The target is an HD family hydrolase from Cupriavidus necator. Its site is a largely helical surface, where nonpolar residues such as Ala25, Leu28, Val49, Leu61 and Leu64 are accompanied by Arg30, Arg53 and the loop around Pro57.

Target sequence: MPTRSGLRVNLAHPEPEQFDIRDIALGLARECRYANQLDFHYSVAQHSVIVARHIDPEFALDGLLHDASEAYIRDLPSPLKALLPDYKAVETRIEQAIGVRFGLSPDSDRRIHEQVKAVDRRVAAAERQDLLPPIANPVPLTEDPWHALDGIEPIPEAIVPGATRPRLPASSTCSPNTAIRMFSIQT

The starting design was a 68-residue minibinder that laid two helices against this surface.

Starting sequence: RDDRVREIRRLLDRLWDFFAENDDDDDFEQAFLKLLQYVLARTKGPDSSDDDPDKYRDTLRKFFDELR

The predicted pose of the binder on its target:
Amino acid sequence: MPTRSGLRVNLAHPEPEQFDIRDIALGLARECRYANQLDFHYSVAQHSVIVARHIDPEFALDGLLHDASEAYIRDLPSPLKALLPDYKAVETRIEQAIGVRFGLSPDSDRRIHEQVKAVDRRVAAAERQDLLPPIANPVPLTEDPWHALDGIEPIPEAIVPGATRPRLPASSTCSPNTAIRMFSIQT
Amino acid sequence: RDDRVREIRRLLDRLWDFFAENDDDDDFEQAFLKLLQYVLARTKGPDSSDDDPDKYRDTLRKFFDELR
Repeated sequence: MPTRSGLRVNLAHPEPEQFDIRDIALGLARECRYANQLDFHYSVAQHSVIVARHIDPEFALDGLLHDASEAYIRDLPSPLKALLPDYKAVETRIEQAIGVRFGLSPDSDRRIHEQVKAVDRRVAAAERQDLLPPIANPVPLTEDPWHALDGIEPIPEAIVPGATRPRLPASSTCSPNTAIRMFSIQT
Repeated sequence: RDDRVREIRRLLDRLWDFFAENDDDDDFEQAFLKLLQYVLARTKGPDSSDDDPDKYRDTLRKFFDELR
């Protein structure tokens, strides 16, 4: 897989030396969450900063890079990942190689991984509350992809858009309800 | 050590405020890169990076100051 740095990443056999922090930063900042279905640019990088703000600061790098594989293999919605076990296997190998490259906590350190996972869910609960539009069609609760967030206390801060871009073809918009009207694109 | 942790927290808080105040995704992308480089250099120490971490912090402060 080609990258901005010119390093080639072997997705079948990822090795730590194939990963550059510049490529990760670029990919995470340009990867929009929720399949780019928000009407405001809301990237994995923005999500990762919020996660890092709510964990123990000694583990900031683990928080900032917890989704770093998504710079390479995209942020797939959880319902889609559940249908693709081979994608999950590739994701795990890439995450492990990135973890070695940047000295992230190993998988055996369950305490750090559990803290990041718990905060990631609390951030997702806030994203659902602050960023997702109302459900327009009835769905069974067991088919709601956000059912796993029921009862999870969101982070105490409301998520507001940090930045907007001139509107690109439909793939670039991630909107909060109110703040986007204040930051709308001008002529 | 403790100074490192406090500086990382301050930069994370400033980058969060930057989200709320800025609508330029290119400025955010560059700020995020410099934050990652700073945190990486500080977490790994000088021996794991040839780059001076203060350079990345100074670039970040410049971005934040230009928006105030």

All structures and effects described here were computed, not measured. Each mutant was compared with the parent sequence, meaning the best design up to that point.

When introduced into the binder's first helix, tryptophan 16 to glutamine improved predicted binding. Tryptophan had rested on target Ile50 and Arg53, while glutamine kept only Arg53, which binder Leu12 now also reached. A flexible polar side chain may suit the arginine's surroundings better than a bulky ring. The replacement was carried forward.

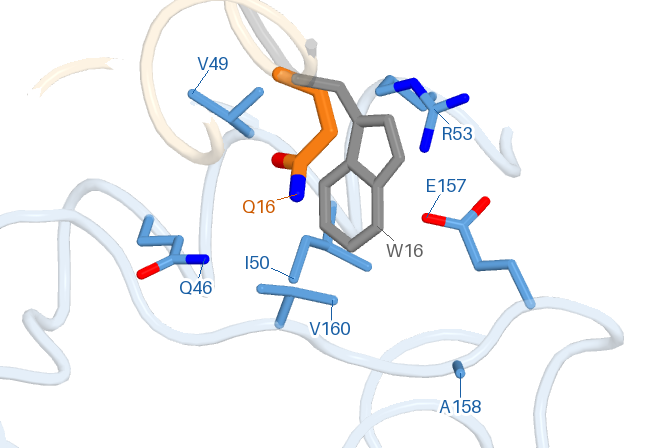
Tryptophan 16 to glutamine near target Ile50 and Arg53, with the old side chain gray, the new one orange and target residues blue. Here and below, any dashes link polar atoms that lie close in one sampled model; some don't hold up in repeat predictions, and the text doesn't count them.

For this binder, arginine 9 to glutamine, in the same helix, was predicted to help binding. Arginine had lain against target Pro57, whereas glutamine only grazed Pro57 and Arg53. Binder Leu40 and Lys44 gained contact with target Leu61, so the benefit may have been indirect. This mutant became the parent sequence.

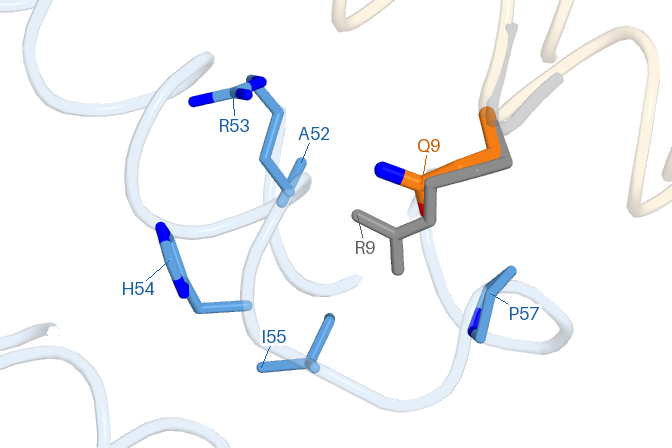
Arginine 9 to glutamine near target Arg53 and Pro57.

The model said that leucine 40 to isoleucine, in the second helix, left the interface about as strong. Isoleucine kept leucine's contacts with target Leu61 and Phe102 and added Ile21. This greasy patch apparently accepted either isomer, and leucine stayed.

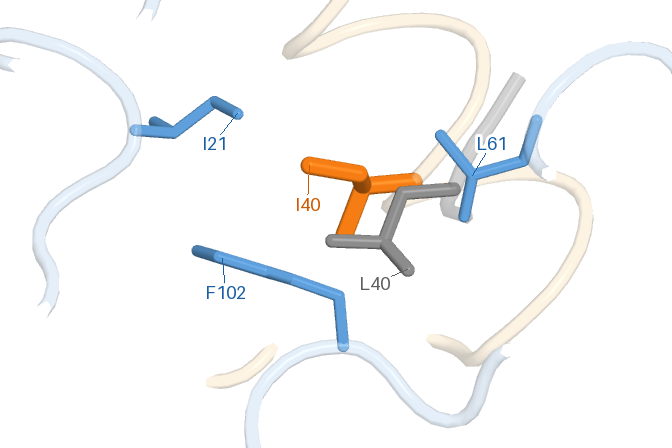
Leucine 40 to isoleucine among target Ile21, Leu61 and Phe102.

The binder was modified by changing glutamine 9 to tryptophan, and its predicted affinity fell. The ring pressed against target Arg53 and Pro57, which glutamine had only brushed. Closer contact was no advantage, perhaps because this partly polar edge suits a slimmer side chain.

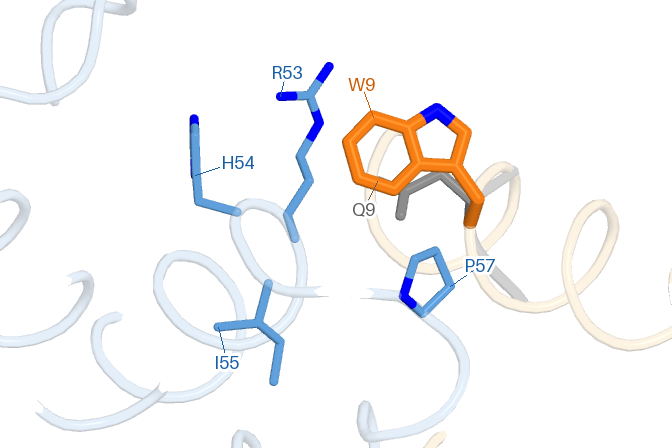
Glutamine 9 to tryptophan near target Arg53 and Pro57.

Introduced into the first helix, glutamate 21 to arginine had essentially no effect on predicted binding. Neither residue made lasting contact with the target, which probably explains why reversing the charge mattered so little. The parent sequence was kept.

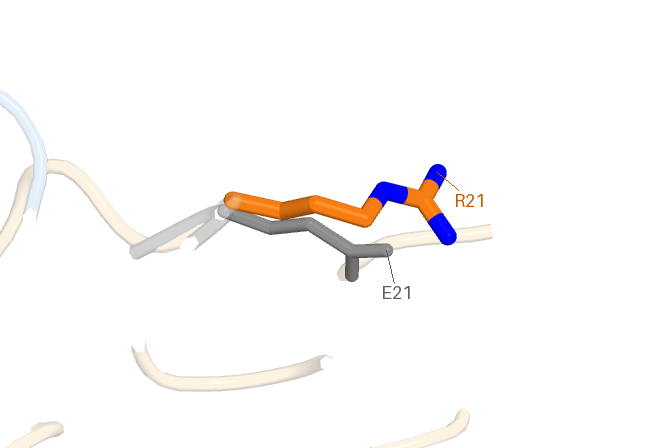
Glutamate 21 to arginine, with no target residue close enough to draw.

In the second helix, valine 39 to tryptophan greatly hindered modelled binding. Valine had nestled among target Ala60, Leu61 and Leu64, but tryptophan touched only Leu61, and binder Leu12 lost Leu64 as well. The ring was probably too large for this recess.

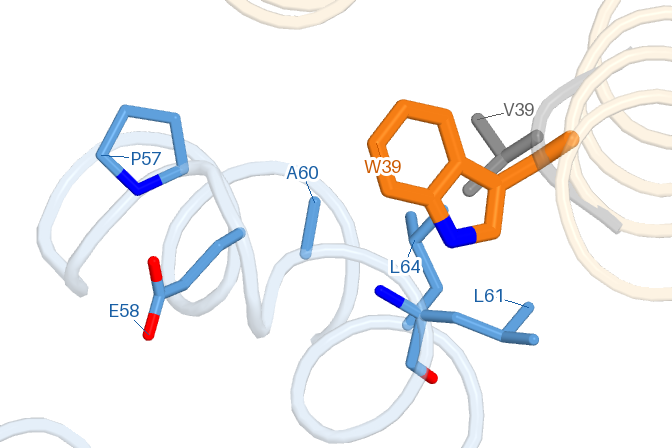
Valine 39 to tryptophan beside target Ala60, Leu61 and Leu64.

According to the model, combining leucine 15 to isoleucine, aspartate 25 to tyrosine and glutamate 29 to aspartate greatly weakened the interface. Ile15 settled more firmly on target Val49, and Tyr25 gained packing and a hydrogen bond to the backbone of target His41. The shorter Asp29 kept the salt bridge to target Arg30 but lost glutamate's packing on Ala29 and Arg30. Farther away, binder Lys44 traded target Leu61 and Gly103 for Phe102. No single replacement could be blamed.

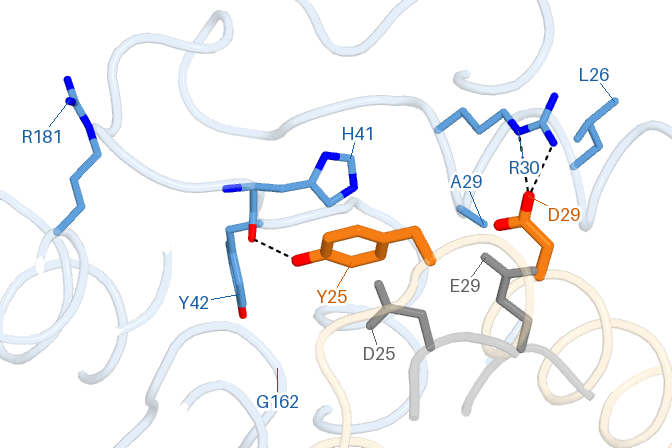
Glutamate 29 to aspartate and aspartate 25 to tyrosine near target Ala29, Arg30 and His41.

With phenylalanine 32 changed to histidine in the second helix, predicted affinity fell steeply. Phenylalanine had filled the space among target Ala25, Leu28, Ala45 and Val49, and the mutant could not be placed reliably on the target. A smaller, polar ring is presumably a poor match for so nonpolar a pocket.

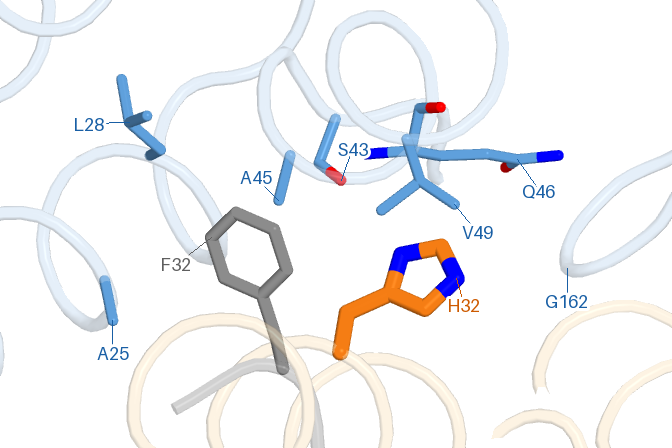
Phenylalanine 32 to histidine among target Ala25, Leu28, Ala45 and Val49.

When introduced into the second helix, threonine 43 to glutamine left predicted binding about the same. Threonine had leaned on target Leu61, whereas glutamine formed hydrogen bonds to the backbone of Pro57, Glu58 and Leu61. Such bonds may only repay the cost of stripping water from polar groups. Threonine remained in the parent sequence.

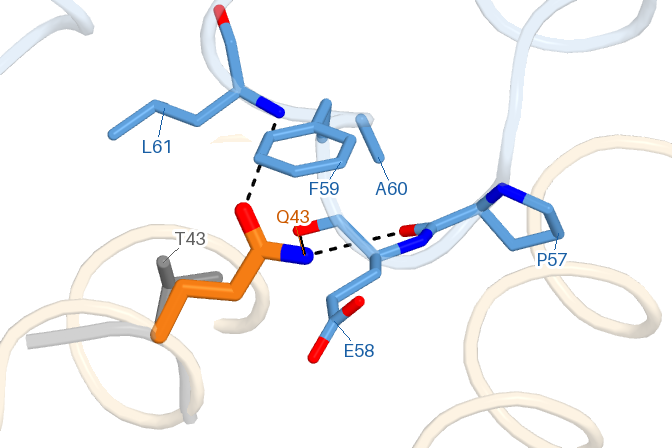
Threonine 43 to glutamine near target Pro57, Glu58 and Leu61.

For this binder, glutamine 9 to lysine was binding-neutral in the prediction and was not adopted. Lysine lay on target Pro57, which glutamine had merely grazed, and binder Arg1 gained a salt bridge to target Glu58. Since lysine was tolerated, positive charge alone seems unlikely to explain arginine's poorer showing here.

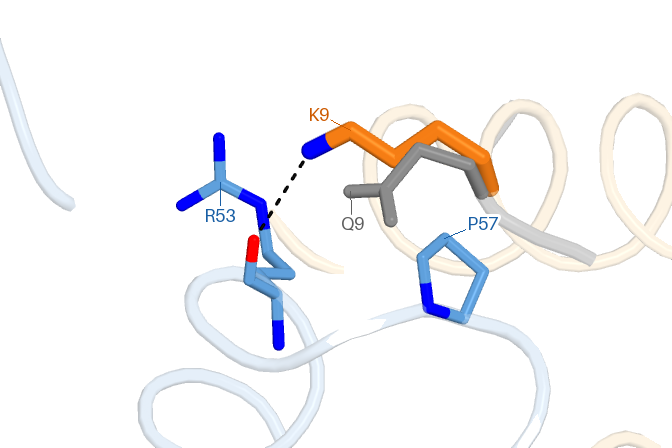
Glutamine 9 to lysine near target Arg53 and Pro57.

The model said that leucine 12 to glutamine, glutamine 16 to tyrosine and leucine 33 to glutamine together severely weakened the interface. No dependable complex emerged. In the parent sequence, Leu12 had covered target Ala52, Arg53 and Leu64, Gln16 had by then met Ile50 and Arg53, and Leu33 had covered Ile21, Arg22 and Ala25. Making both leucines polar plausibly removed needed hydrophobic packing, although the tyrosine may have contributed.

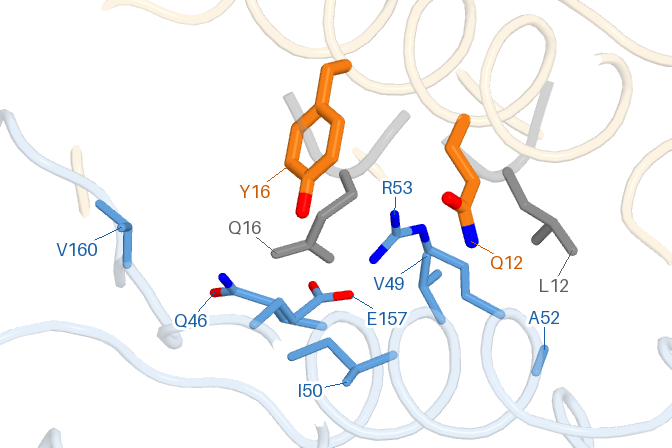
Glutamine 16 to tyrosine and leucine 12 to glutamine, overlaid on the earlier design's pose, near target Ile50, Ala52 and Arg53.

The binder was next modified through glutamine 9 to phenylalanine, leucine 33 to phenylalanine and lysine 44 to tyrosine, and its predicted affinity dropped sharply. Its placement was too uncertain to read new contacts. Rings had replaced Gln9 near target Pro57, Leu33 against Ile21, Arg22 and Ala25, and Lys44, which had touched Leu61 and hydrogen-bonded to the Gly103 backbone. Crowding is a possible cause, but the replacements could not be separated.

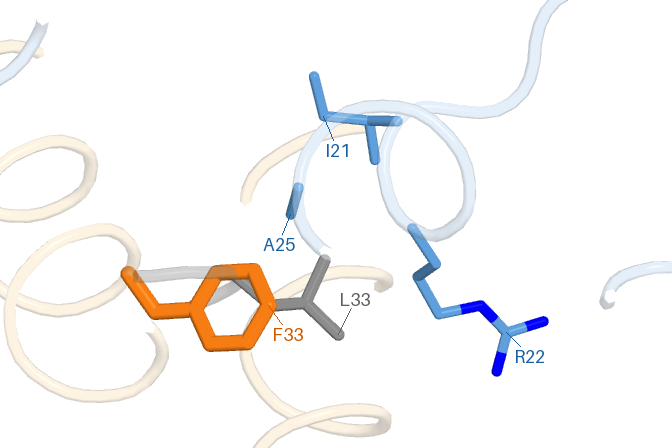
Leucine 33 to phenylalanine beside target Ile21, Arg22 and Ala25.

Introduced into the first helix, leucine 15 to glycine badly impaired predicted binding. Leucine had only skimmed target Val49, and glycine made no lasting contact. Binder Phe19 also lost target Gln46, and binder Leu35 lost target Leu64. Glycine favors helices poorly and leaves a void, so the binder's own structure may have suffered.

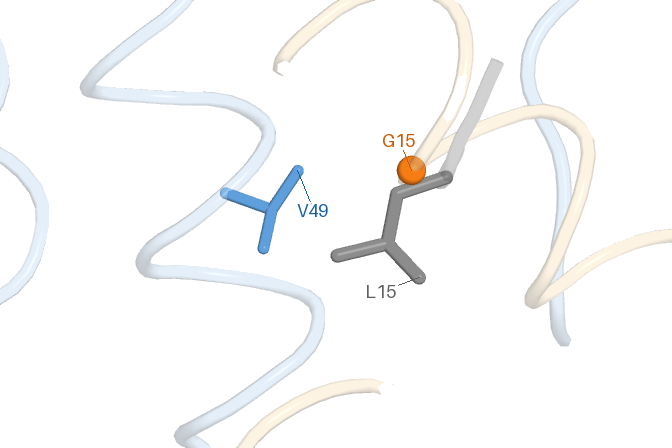
Leucine 15 to glycine near target Val49.

In the second helix, valine 39 to methionine was predicted to hinder binding. Like tryptophan, methionine kept target Leu61 but lost Ala60 and Leu64, though the penalty was smaller. Binder Phe19, Phe28 and Lys44 also lost contacts. Both results suggest that this recess prefers a compact side chain.

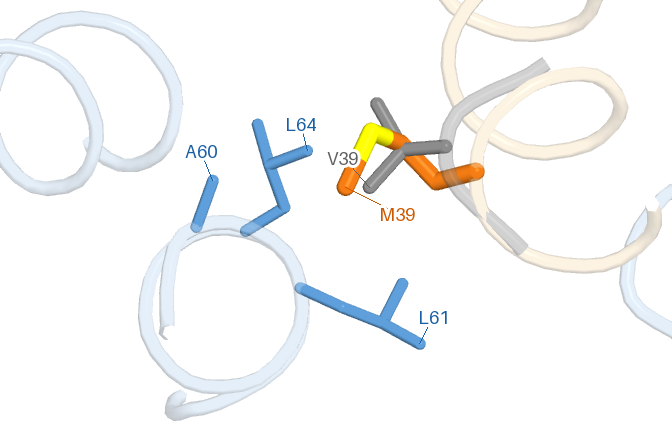
Valine 39 to methionine beside target Ala60, Leu61 and Leu64.

By the model's account, alanine 20 to valine, phenylalanine 28 to histidine and phenylalanine 32 to alanine together greatly weakened the interface. No trustworthy binding arrangement was found. Binder Ala20 had touched target Val160, Phe28 had covered Ala29 and Ala45, and Phe32 had filled the neighboring pocket. Emptying that pocket fits the earlier result with histidine 32, but the other replacements may share responsibility.

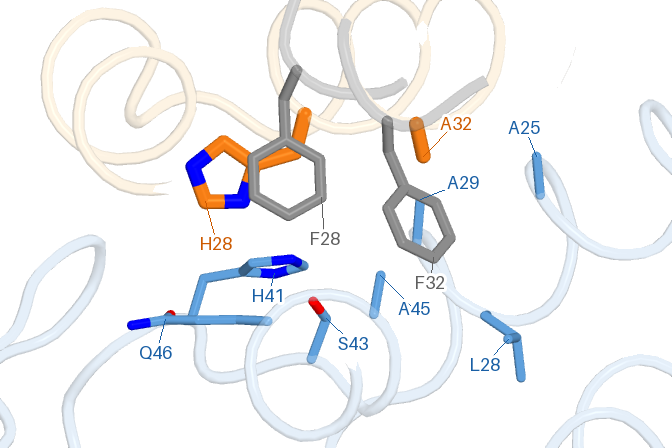
Phenylalanine 32 to alanine and phenylalanine 28 to histidine near target Leu28, Ala29 and Ala45.

The binder was modified through aspartate 23 to proline, leucine 35 to methionine and threonine 43 to glutamine, and its predicted affinity rose. Position 23, in the loop between the helices, made no lasting target contact before or after. Met35 gave up leucine's contact with target Leu64, while binder Leu15 settled onto target Val49. Gln43 again traded packing on Leu61 for hydrogen bonds to the backbone of target Pro57, Glu58 and Leu61. Proline may have stiffened the loop, but glutamine alone had been neutral and the others were never tested singly, so the source of the gain remained unclear. All three entered the parent sequence.

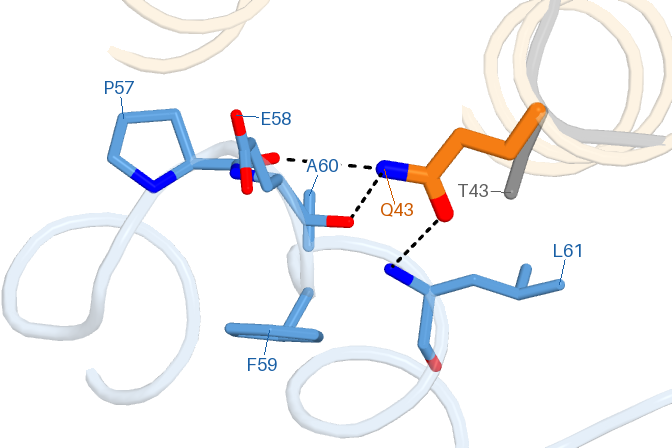
Threonine 43 to glutamine beside target Pro57, Glu58 and Leu61.

When introduced into the second helix, tyrosine 38 to valine strongly impaired predicted binding. Neither residue had lasting contact with the target, so the contacts did not explain the loss. Tyrosine may have supported the binder's own fold.

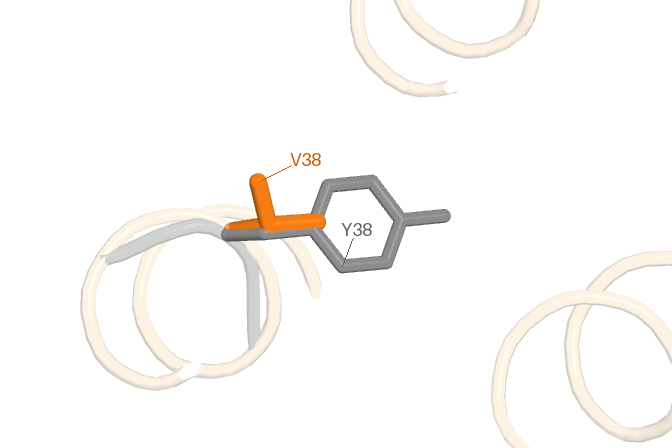
Tyrosine 38 to valine, with no target residue close enough to draw.

The best design therefore differed from the start by Gln9, Gln16, Pro23, Met35 and Gln43. It was predicted to bind far better, and its interface was modelled with confidence. In that structure, binder Gln9 hydrogen-bonded to the backbone of target Arg53, and binder Gln16 to target Gln46.

Final sequence: RDDRVREIQRLLDRLQDFFAENPDDDDFEQAFLKMLQYVLARQKGPDSSDDDPDKYRDTLRKFFDELR

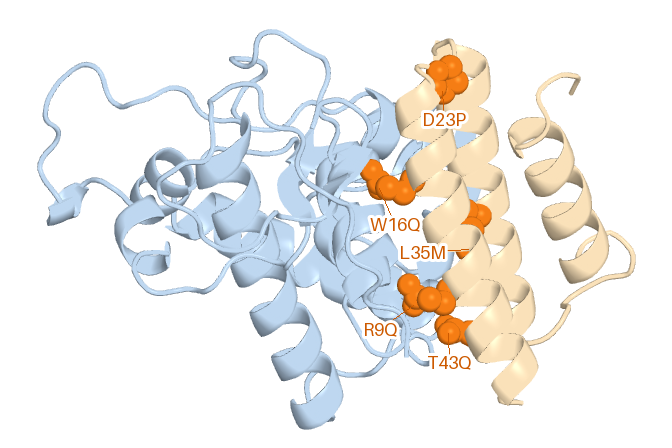
The final complex, with the target pale blue, the binder pale orange and side chains that differ from the start as orange spheres.

For this target, the predictions favored a nonpolar face on the binder's second helix: phenylalanine at 32 against target Ala25, Leu28, Ala45 and Val49, compact valine at 39 against Ala60, Leu61 and Leu64, and leucine or isoleucine at 40. Binder Leu12, Phe28, Leu33 and Leu36 completed the packing, and Asp13 and Glu29 paired with target Arg53 and Arg30, though none of these was tested alone. Near target Arg53 and Pro57, the predictions favored glutamine at binder position 16 and glutamine or lysine at 9, while Gln43 was favored only in company with Pro23 and Met35. They disfavored tryptophan at 9 or 16, larger side chains at 39, histidine at 32, and trimming Leu15 to glycine or Tyr38 to valine, however little those two touched the target.